Mutating a nanobody against the DNA mimic protein DMP19

The site on this target, a DMP19 C-terminal domain-containing protein from Deinococcus, mixes acidic, basic and aromatic side chains across helices and loops. A binder has to cover the nonpolar patches while accommodating the charges and exposed backbone beside them. All structures and binding effects described here come from computation, not from experiment.

Target sequence: MTDPTPEPSPIRDLSGPPLARLARQALRTWAAGEPQSGLLARLPDPERLAVMAWWMDGQVKNGSFVQWHVNGLSTHAPELAAYDAGKGPHADQVAELLRAVHAQLQAPAGPDVAALHALSRQYFDVSDLAVDELSAALAR

Starting nanobody: EVQLVESGGGLVQAGGSLGLSCSASGLTISNLGVGWYRQAPGKQREFVARILTSGGTYYADTVKGRFTISRDNAKNTVYLQMNSLKPEDTAVYYCSSFDFGDGRYWGQGTLVTVSS

Computed backbone of the complex, before any changes:
Amino acid sequence: MTDPTPEPSPIRDLSGPPLARLARQALRTWAAGEPQSGLLARLPDPERLAVMAWWMDGQVKNGSFVQWHVNGLSTHAPELAAYDAGKGPHADQVAELLRAVHAQLQAPAGPDVAALHALSRQYFDVSDLAVDELSAALAR
Amino acid sequence: EVQLVESGGGLVQAGGSLGLSCSASGLTISNLGVGWYRQAPGKQREFVARILTSGGTYYADTVKGRFTISRDNAKNTVYLQMNSLKPEDTAVYYCSSFDFGDGRYWGQGTLVTVSS
Repeated sequence: MTDPTPEPSPIRDLSGPPLARLARQALRTWAAGEPQSGLLARLPDPERLAVMAWWMDGQVKNGSFVQWHVNGLSTHAPELAAYDAGKGPHADQVAELLRAVHAQLQAPAGPDVAALHALSRQYFDVSDLAVDELSAALAR
Repeated sequence: EVQLVESGGGLVQAGGSLGLSCSASGLTISNLGVGWYRQAPGKQREFVARILTSGGTYYADTVKGRFTISRDNAKNTVYLQMNSLKPEDTAVYYCSSFDFGDGRYWGQGTLVTVSS
């Protein structure tokens, strides 16, 4: 008889954490040809924020905050910082990182790529636990 | 079907070396970021190393200078070379990657035990 003991592998199955599941559920409603901005404009806040957070996590883990920015997703940085704030100690760190990323993106000379890579390094330290904290907040 | 399979774990003396592999099927990891994580008994899971699509590598402070992540695109495999091992490196090591549409994938883990 299997005991549902919390462990990294079994908890992180192919369906992913609660944050990922909510994002994928919302993304099933995305119509062919619909621009990203149209989808995000019509989603309710819980689904929209989950989609934005999940996309950011994947983009940063794939190509750093630079990739997230180049793909046009970084405009959501202030709203994602607000979403993460107060959800747990690691989510609080992500909120601070997102505020720093946003400041880089607002610089008149454009973002400092080295700074974005350094912020990405810090994100990798905390991101997995922050996703768990966001997911726990969804469950209340 | 996507699978990530870690291998190379075992028992090693402090100061020794061990090489881990993460082989992927159903996913072409040469175009994706791949991360190594570890979890010791009674501790939170922690980040160890990541290699991005650009080839850029990142390390936790606790392993920097001792561990090296690399990728062999021909074998669809990512490696973690661990040198100068310490008892505090004892953990189950997991690799992780993702498919943007389906989420995150984790291997089943490989146990590394470093004896003093």

Numbering runs sequentially along each chain, without an antibody scheme, and all mutations are in the binder. Initially, its CDR2 lies against target residues Lys61 to Ser64, His117, Arg121 and Phe124. CDR3 reaches target Arg24, Trp54 and Asp57, while the framework packs against target Phe124, Asp125 and Asp128.

The first candidate, p.Leu32Pro with p.Arg104Met, scores far below the starting design. In CDR1, Leu32 only grazes target Asn62, but in CDR3, Arg104 rests on target Trp54 and forms a salt bridge with Asp57, despite the like charge of nearby Lys61. The candidate has no reliable binding pose. Methionine cannot form that bridge, and proline may distort CDR1.

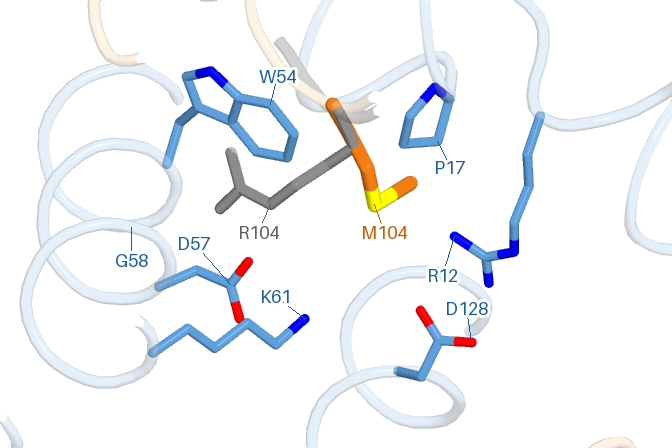
The p.Arg104Met mutation overlaid on the earlier pose near target Trp54, Asp57 and Lys61, with the old side chain gray, the new orange and target residues blue. Each close-up shows one of several predicted models, with close polar atoms joined by dashes; the discussion ignores those that don't recur across predictions.

Combining p.Thr53Ser with p.Arg104Ile also underperforms heavily in silico. Thr53 in CDR2 hydrogen-bonds to the backbone of target Asn62, which serine could do too. Isoleucine, however, offers target Asp57 no charge, perhaps explaining why no dependable pose emerges.

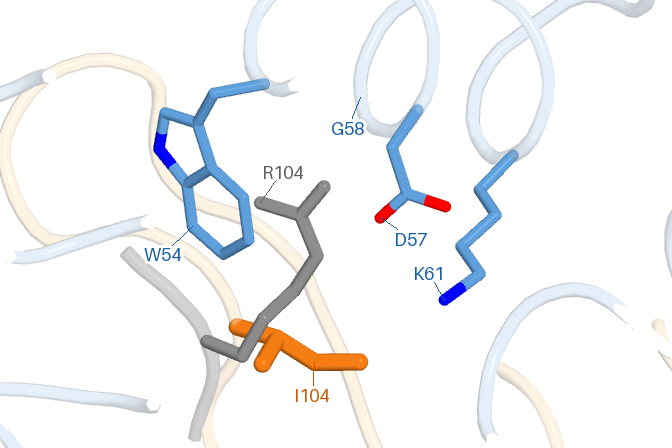
The p.Arg104Ile mutation overlaid on the earlier pose, with target Trp54, Asp57 and Lys61.

The CDR2 pair p.Leu52Ile and p.Tyr58Gln is predicted to weaken binding greatly. Leu52 lies across target Asn62, Gly63, Ser64 and Phe124, while Tyr58 hydrogen-bonds to target His117 and packs against Arg121 and Phe124. The mutant cannot be placed confidently; earlier side-chain branching at 52 or loss of the ring at 58 could spoil the fit.

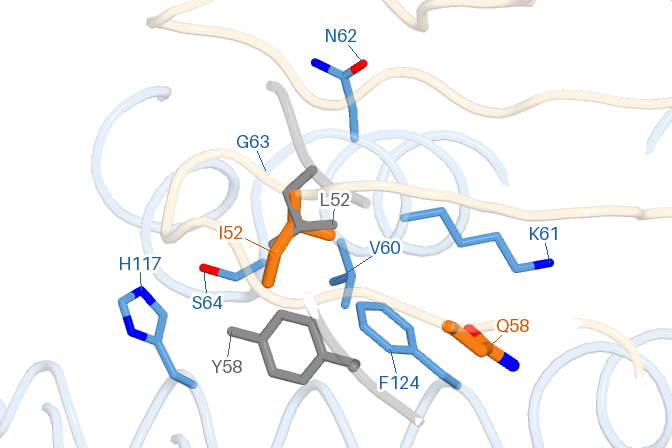
The p.Leu52Ile and p.Tyr58Gln mutations, with target Asn62, Gly63, His117 and Phe124.

With p.Gly103Pro and p.Arg104Lys, the candidate scores far below the start and has no settled pose. Gly103 only brushes target Arg24 and Trp54, but proline restricts the CDR3 backbone. Lysine keeps the charge, though not the flat guanidinium group that may suit target Trp54 and Asp57.

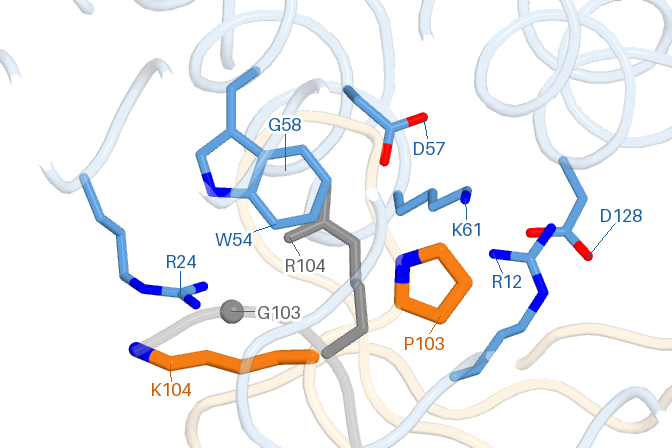
The p.Gly103Pro and p.Arg104Lys mutations overlaid on the earlier pose, with target Arg24, Trp54 and Asp57.

Next, p.Tyr58Phe with p.Asp102Glu outperforms the start in silico and becomes the best design so far. Phe58 gives up the hydrogen bond to target His117 but packs against it, Arg121 and Phe124, suggesting that the hydroxyl is dispensable. In CDR3, Glu102 loses the backbone hydrogen bond that Asp102 makes to target Arg24 and only skims that area. The contacts do not clearly explain the gain.

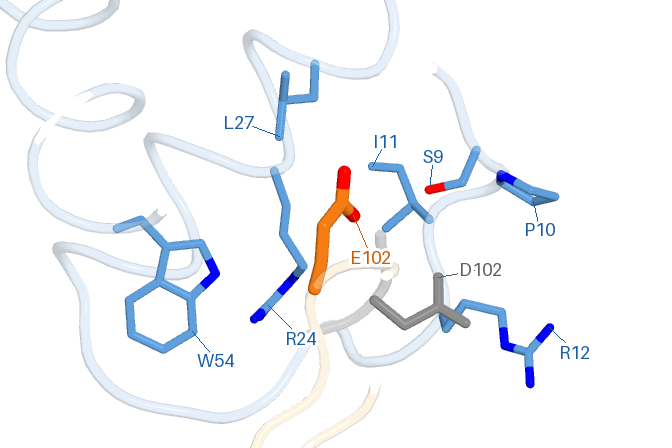
The p.Asp102Glu mutation, with target Ser9, Pro10, Arg12 and Arg24.

On this background, p.Arg50Asn with p.Leu52Asn is predicted to weaken binding sharply. Arg50 in CDR2 packs against target Lys61 and Phe124 and, despite the shared charge, hydrogen-bonds to the Lys61 backbone. Asparagine probably lacks that reach, and it is a polar substitute for Leu52 over target Asn62 and Gly63. No credible pose remains.

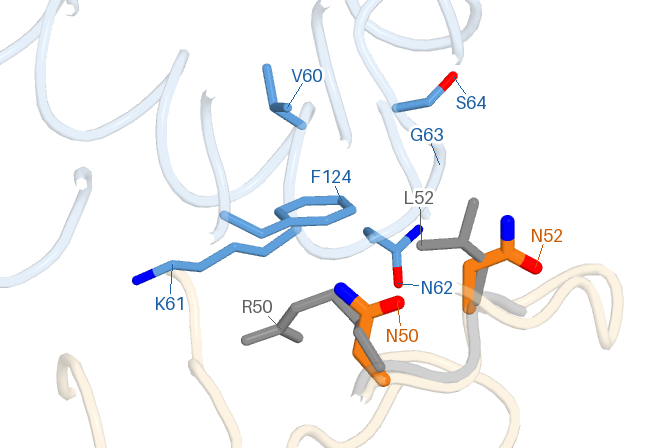
The p.Arg50Asn and p.Leu52Asn mutations overlaid on the earlier pose, with target Lys61, Asn62, Gly63 and Phe124.

A candidate carrying p.Leu52Ala and p.Glu102Asp falls far below the best design so far, without a trustworthy pose. Asp102 is tolerated in the starting design, so suspicion falls on alanine, which covers much less of the target's Asn62–Gly63 segment.

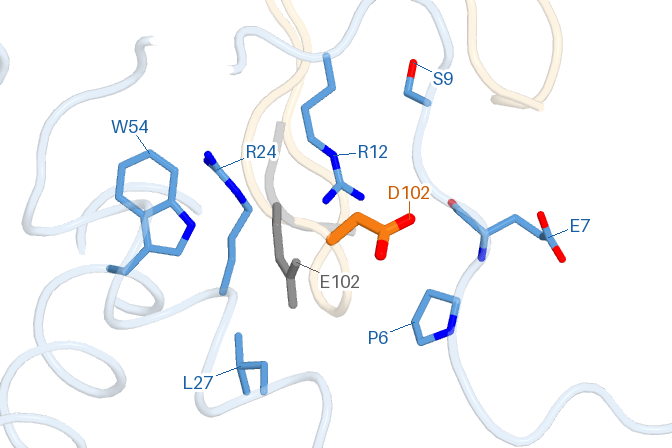
The p.Glu102Asp mutation, with target Ser9, Arg12 and Arg24.

Pairing p.Arg50Ser with p.Asp99Gln underperforms by a wide margin in silico and leaves the pose uncertain. Serine is probably too short to replace Arg50 against target Lys61 and Phe124. Asp99 has no consistent target contact, though it might help shape CDR3.

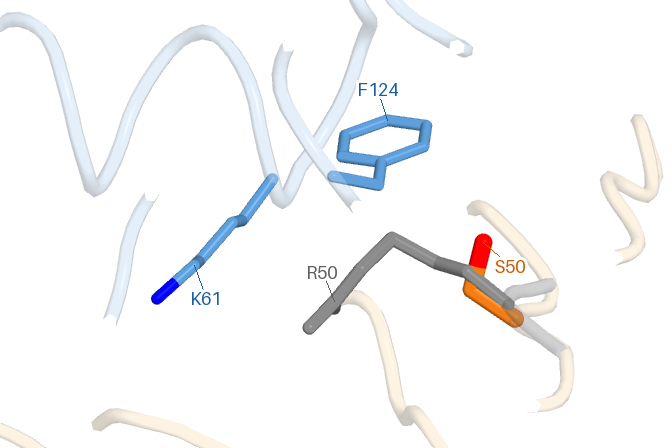
The p.Arg50Ser mutation overlaid on the earlier pose, with target Lys61 and Phe124.

Together, p.Thr53Ser and p.Gly56Ser are predicted to strengthen binding, and both are kept. Ser53 retains the backbone pairing with target Asn62 and hydrogen-bonds to target Asp3, a plausible source of the gain. Ser56, also in CDR2, lightly touches target His117, where glycine has no steady contact. Tolerance of Ser53 here points to Ile104 as the earlier problem.

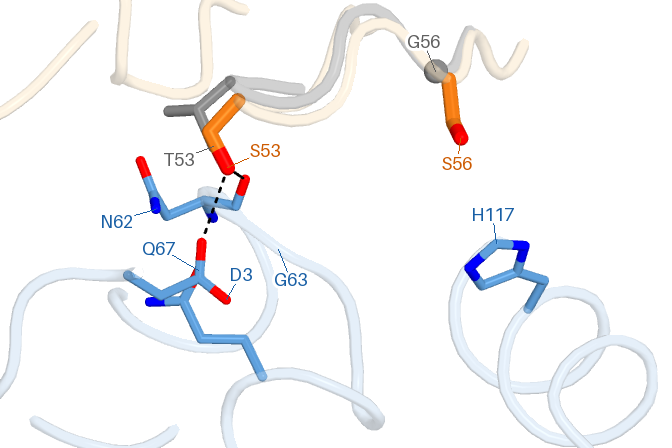
The p.Thr53Ser and p.Gly56Ser mutations, with target Asp3, Asn62 and His117.

The CDR3 combination p.Phe100Ile and p.Arg104Lys scores below this new best. Ile100 keeps the packing on target Gly58 and Gln59 but loses Pro4 and Asn62. Lys104 leaves target Trp54 and Asp57 for a salt bridge with Asp128, still close to Lys61. The new ion pair apparently does not repay the combined losses.

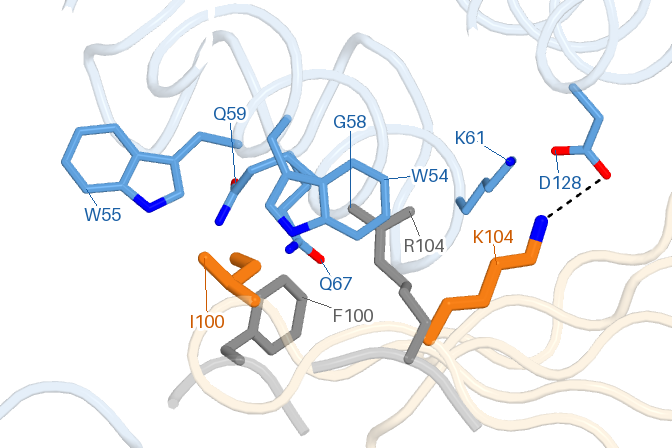
The p.Phe100Ile and p.Arg104Lys mutations, with target Trp54, Gly58, Lys61 and Asp128.

Introducing p.Arg50Phe and p.Leu52Phe brings a large predicted loss of binding, with no convincing pose. Phe50 cannot hydrogen-bond to the target Lys61 backbone, and the two rings may crowd the target's Asn62–Ser64 segment.

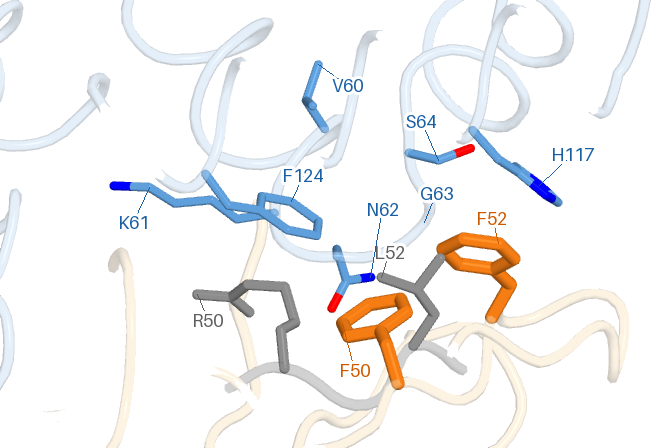
The p.Arg50Phe and p.Leu52Phe mutations, with target Lys61, Asn62, Ser64 and Phe124.

The candidate with p.Gly101Glu and p.Arg104Asp underperforms the best design so far in silico. Asp104 puts a like charge beside target Asp57, replacing the salt bridge and the packing on Trp54. Position 101 trades glancing contacts with target Ser9 and Ile11 for equally faint ones with Arg24 and Trp54, and binder Phe100 leaves target Pro4. Charge repulsion probably contributes.

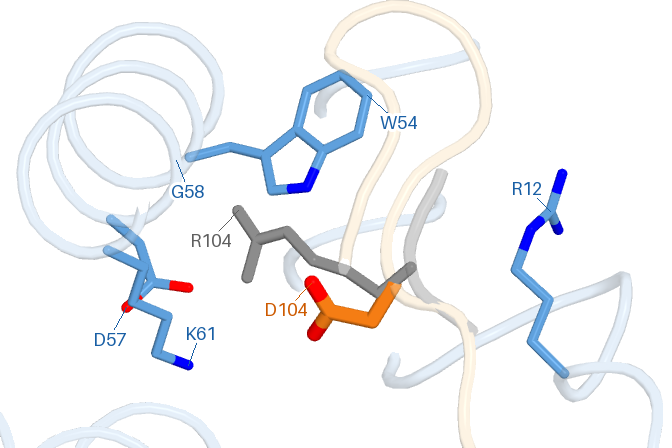
The p.Arg104Asp mutation, with target Trp54, Asp57 and Lys61.

In CDR2, p.Phe58Ser with p.Tyr59Trp is predicted to weaken binding. The packing of Phe58 on target His117, Arg121 and Phe124 disappears, as does the backbone hydrogen bond from Tyr59 to target Arg121. The binder adopts a different pose, with both new residues merely grazing the target's N-terminal loop, which suggests that the ring at 58 helps position it.

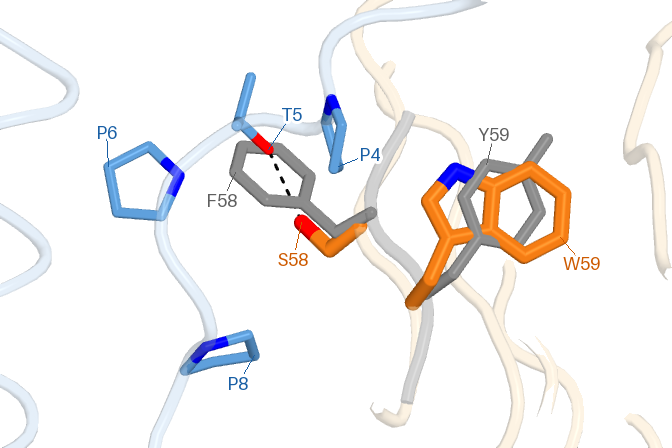
The p.Phe58Ser and p.Tyr59Trp mutations, with the old binder overlaid on the new pose near target Pro4, Thr5 and Pro6.

With p.Tyr59Ser and p.Phe98Leu, the candidate scores above the best design so far and replaces it. Ser59 loses the hydrogen bond to target Arg121, while Leu98 in CDR3 packs against target Lys61 and Asn62 as phenylalanine does. Elsewhere, binder Phe100 leaves target Gly58 and Asn62, and Glu102 gains packing on target Leu27, a backbone hydrogen bond to Trp54 and a hydrogen bond to Trp55. The smaller leucine may let CDR3 resettle, but neither mutation is tested alone.

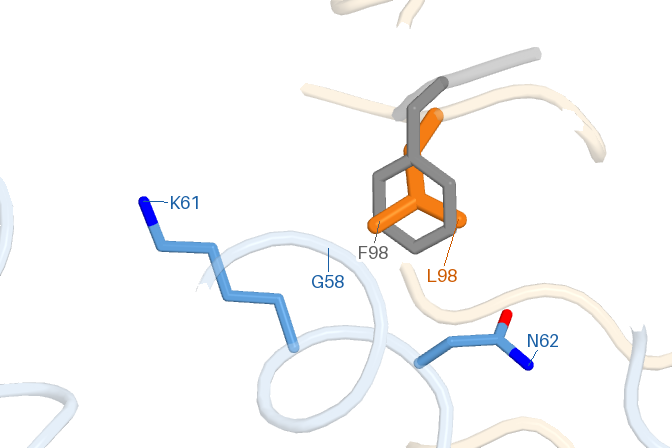
The p.Phe98Leu mutation, with target Gly58, Lys61 and Asn62.

Adding p.Phe58Tyr and p.Arg104Asn is predicted to weaken binding severely. Tyr58 keeps target Arg121 and Phe124 but loses His117, and Asn104 only brushes target Trp54 and Lys61, with no bridge to Asp57. The pose shifts: binder Tyr37 and Phe100 regain target Asp128 and Asn62, respectively, but Glu102 loses its new contacts. Because the starting design tolerates Tyr58, losing arginine seems the larger cause.

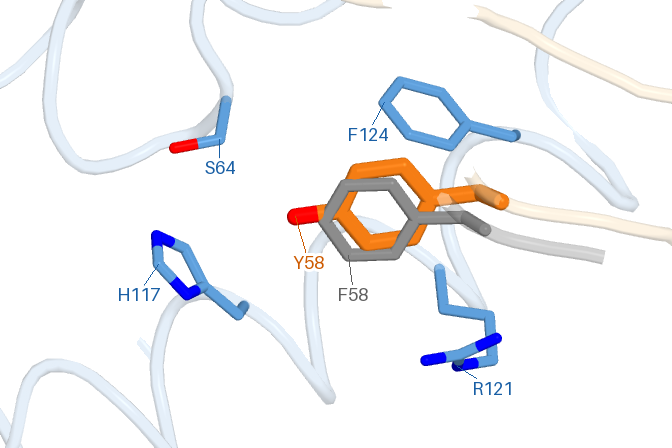
The p.Phe58Tyr mutation, with target His117, Arg121 and Phe124.

The best design overall carries p.Thr53Ser, p.Gly56Ser, p.Tyr58Phe, p.Tyr59Ser, p.Phe98Leu and p.Asp102Glu. It scores far above the start, with a confidently predicted interface.

Final nanobody: EVQLVESGGGLVQAGGSLGLSCSASGLTISNLGVGWYRQAPGKQREFVARILSSGSTFSADTVKGRFTISRDNAKNTVYLQMNSLKPEDTAVYYCSSLDFGEGRYWGQGTLVTVSS

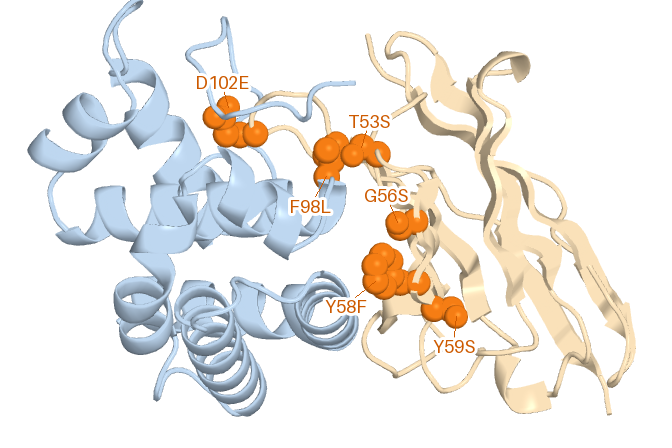
The final complex, with the target pale blue, the binder pale orange and side chains that differ from the start as orange spheres.

For this target, the predictions favor a CDR2 with Arg50 reaching the target Lys61 backbone, Leu52 covering Asn62 to Ser64, a small hydroxyl side chain at 53 near Asp3 and Asn62, and phenylalanine at 58 against His117, Arg121 and Phe124. In CDR3 they favor leucine at 98 on target Lys61 and Asn62, glutamate at 102 beside Leu27, Trp54 and Trp55, and arginine at 104 for both Trp54 and Asp57. The framework adds Phe47 on target Phe124, and salt bridges from Arg45 and Asp61 to target Asp128 and Arg121. Although every mutation is tested in a pair, the predictions argue against replacing binder Arg50, Leu52 or Arg104, removing the ring at 58, or placing an acid beside target Asp57.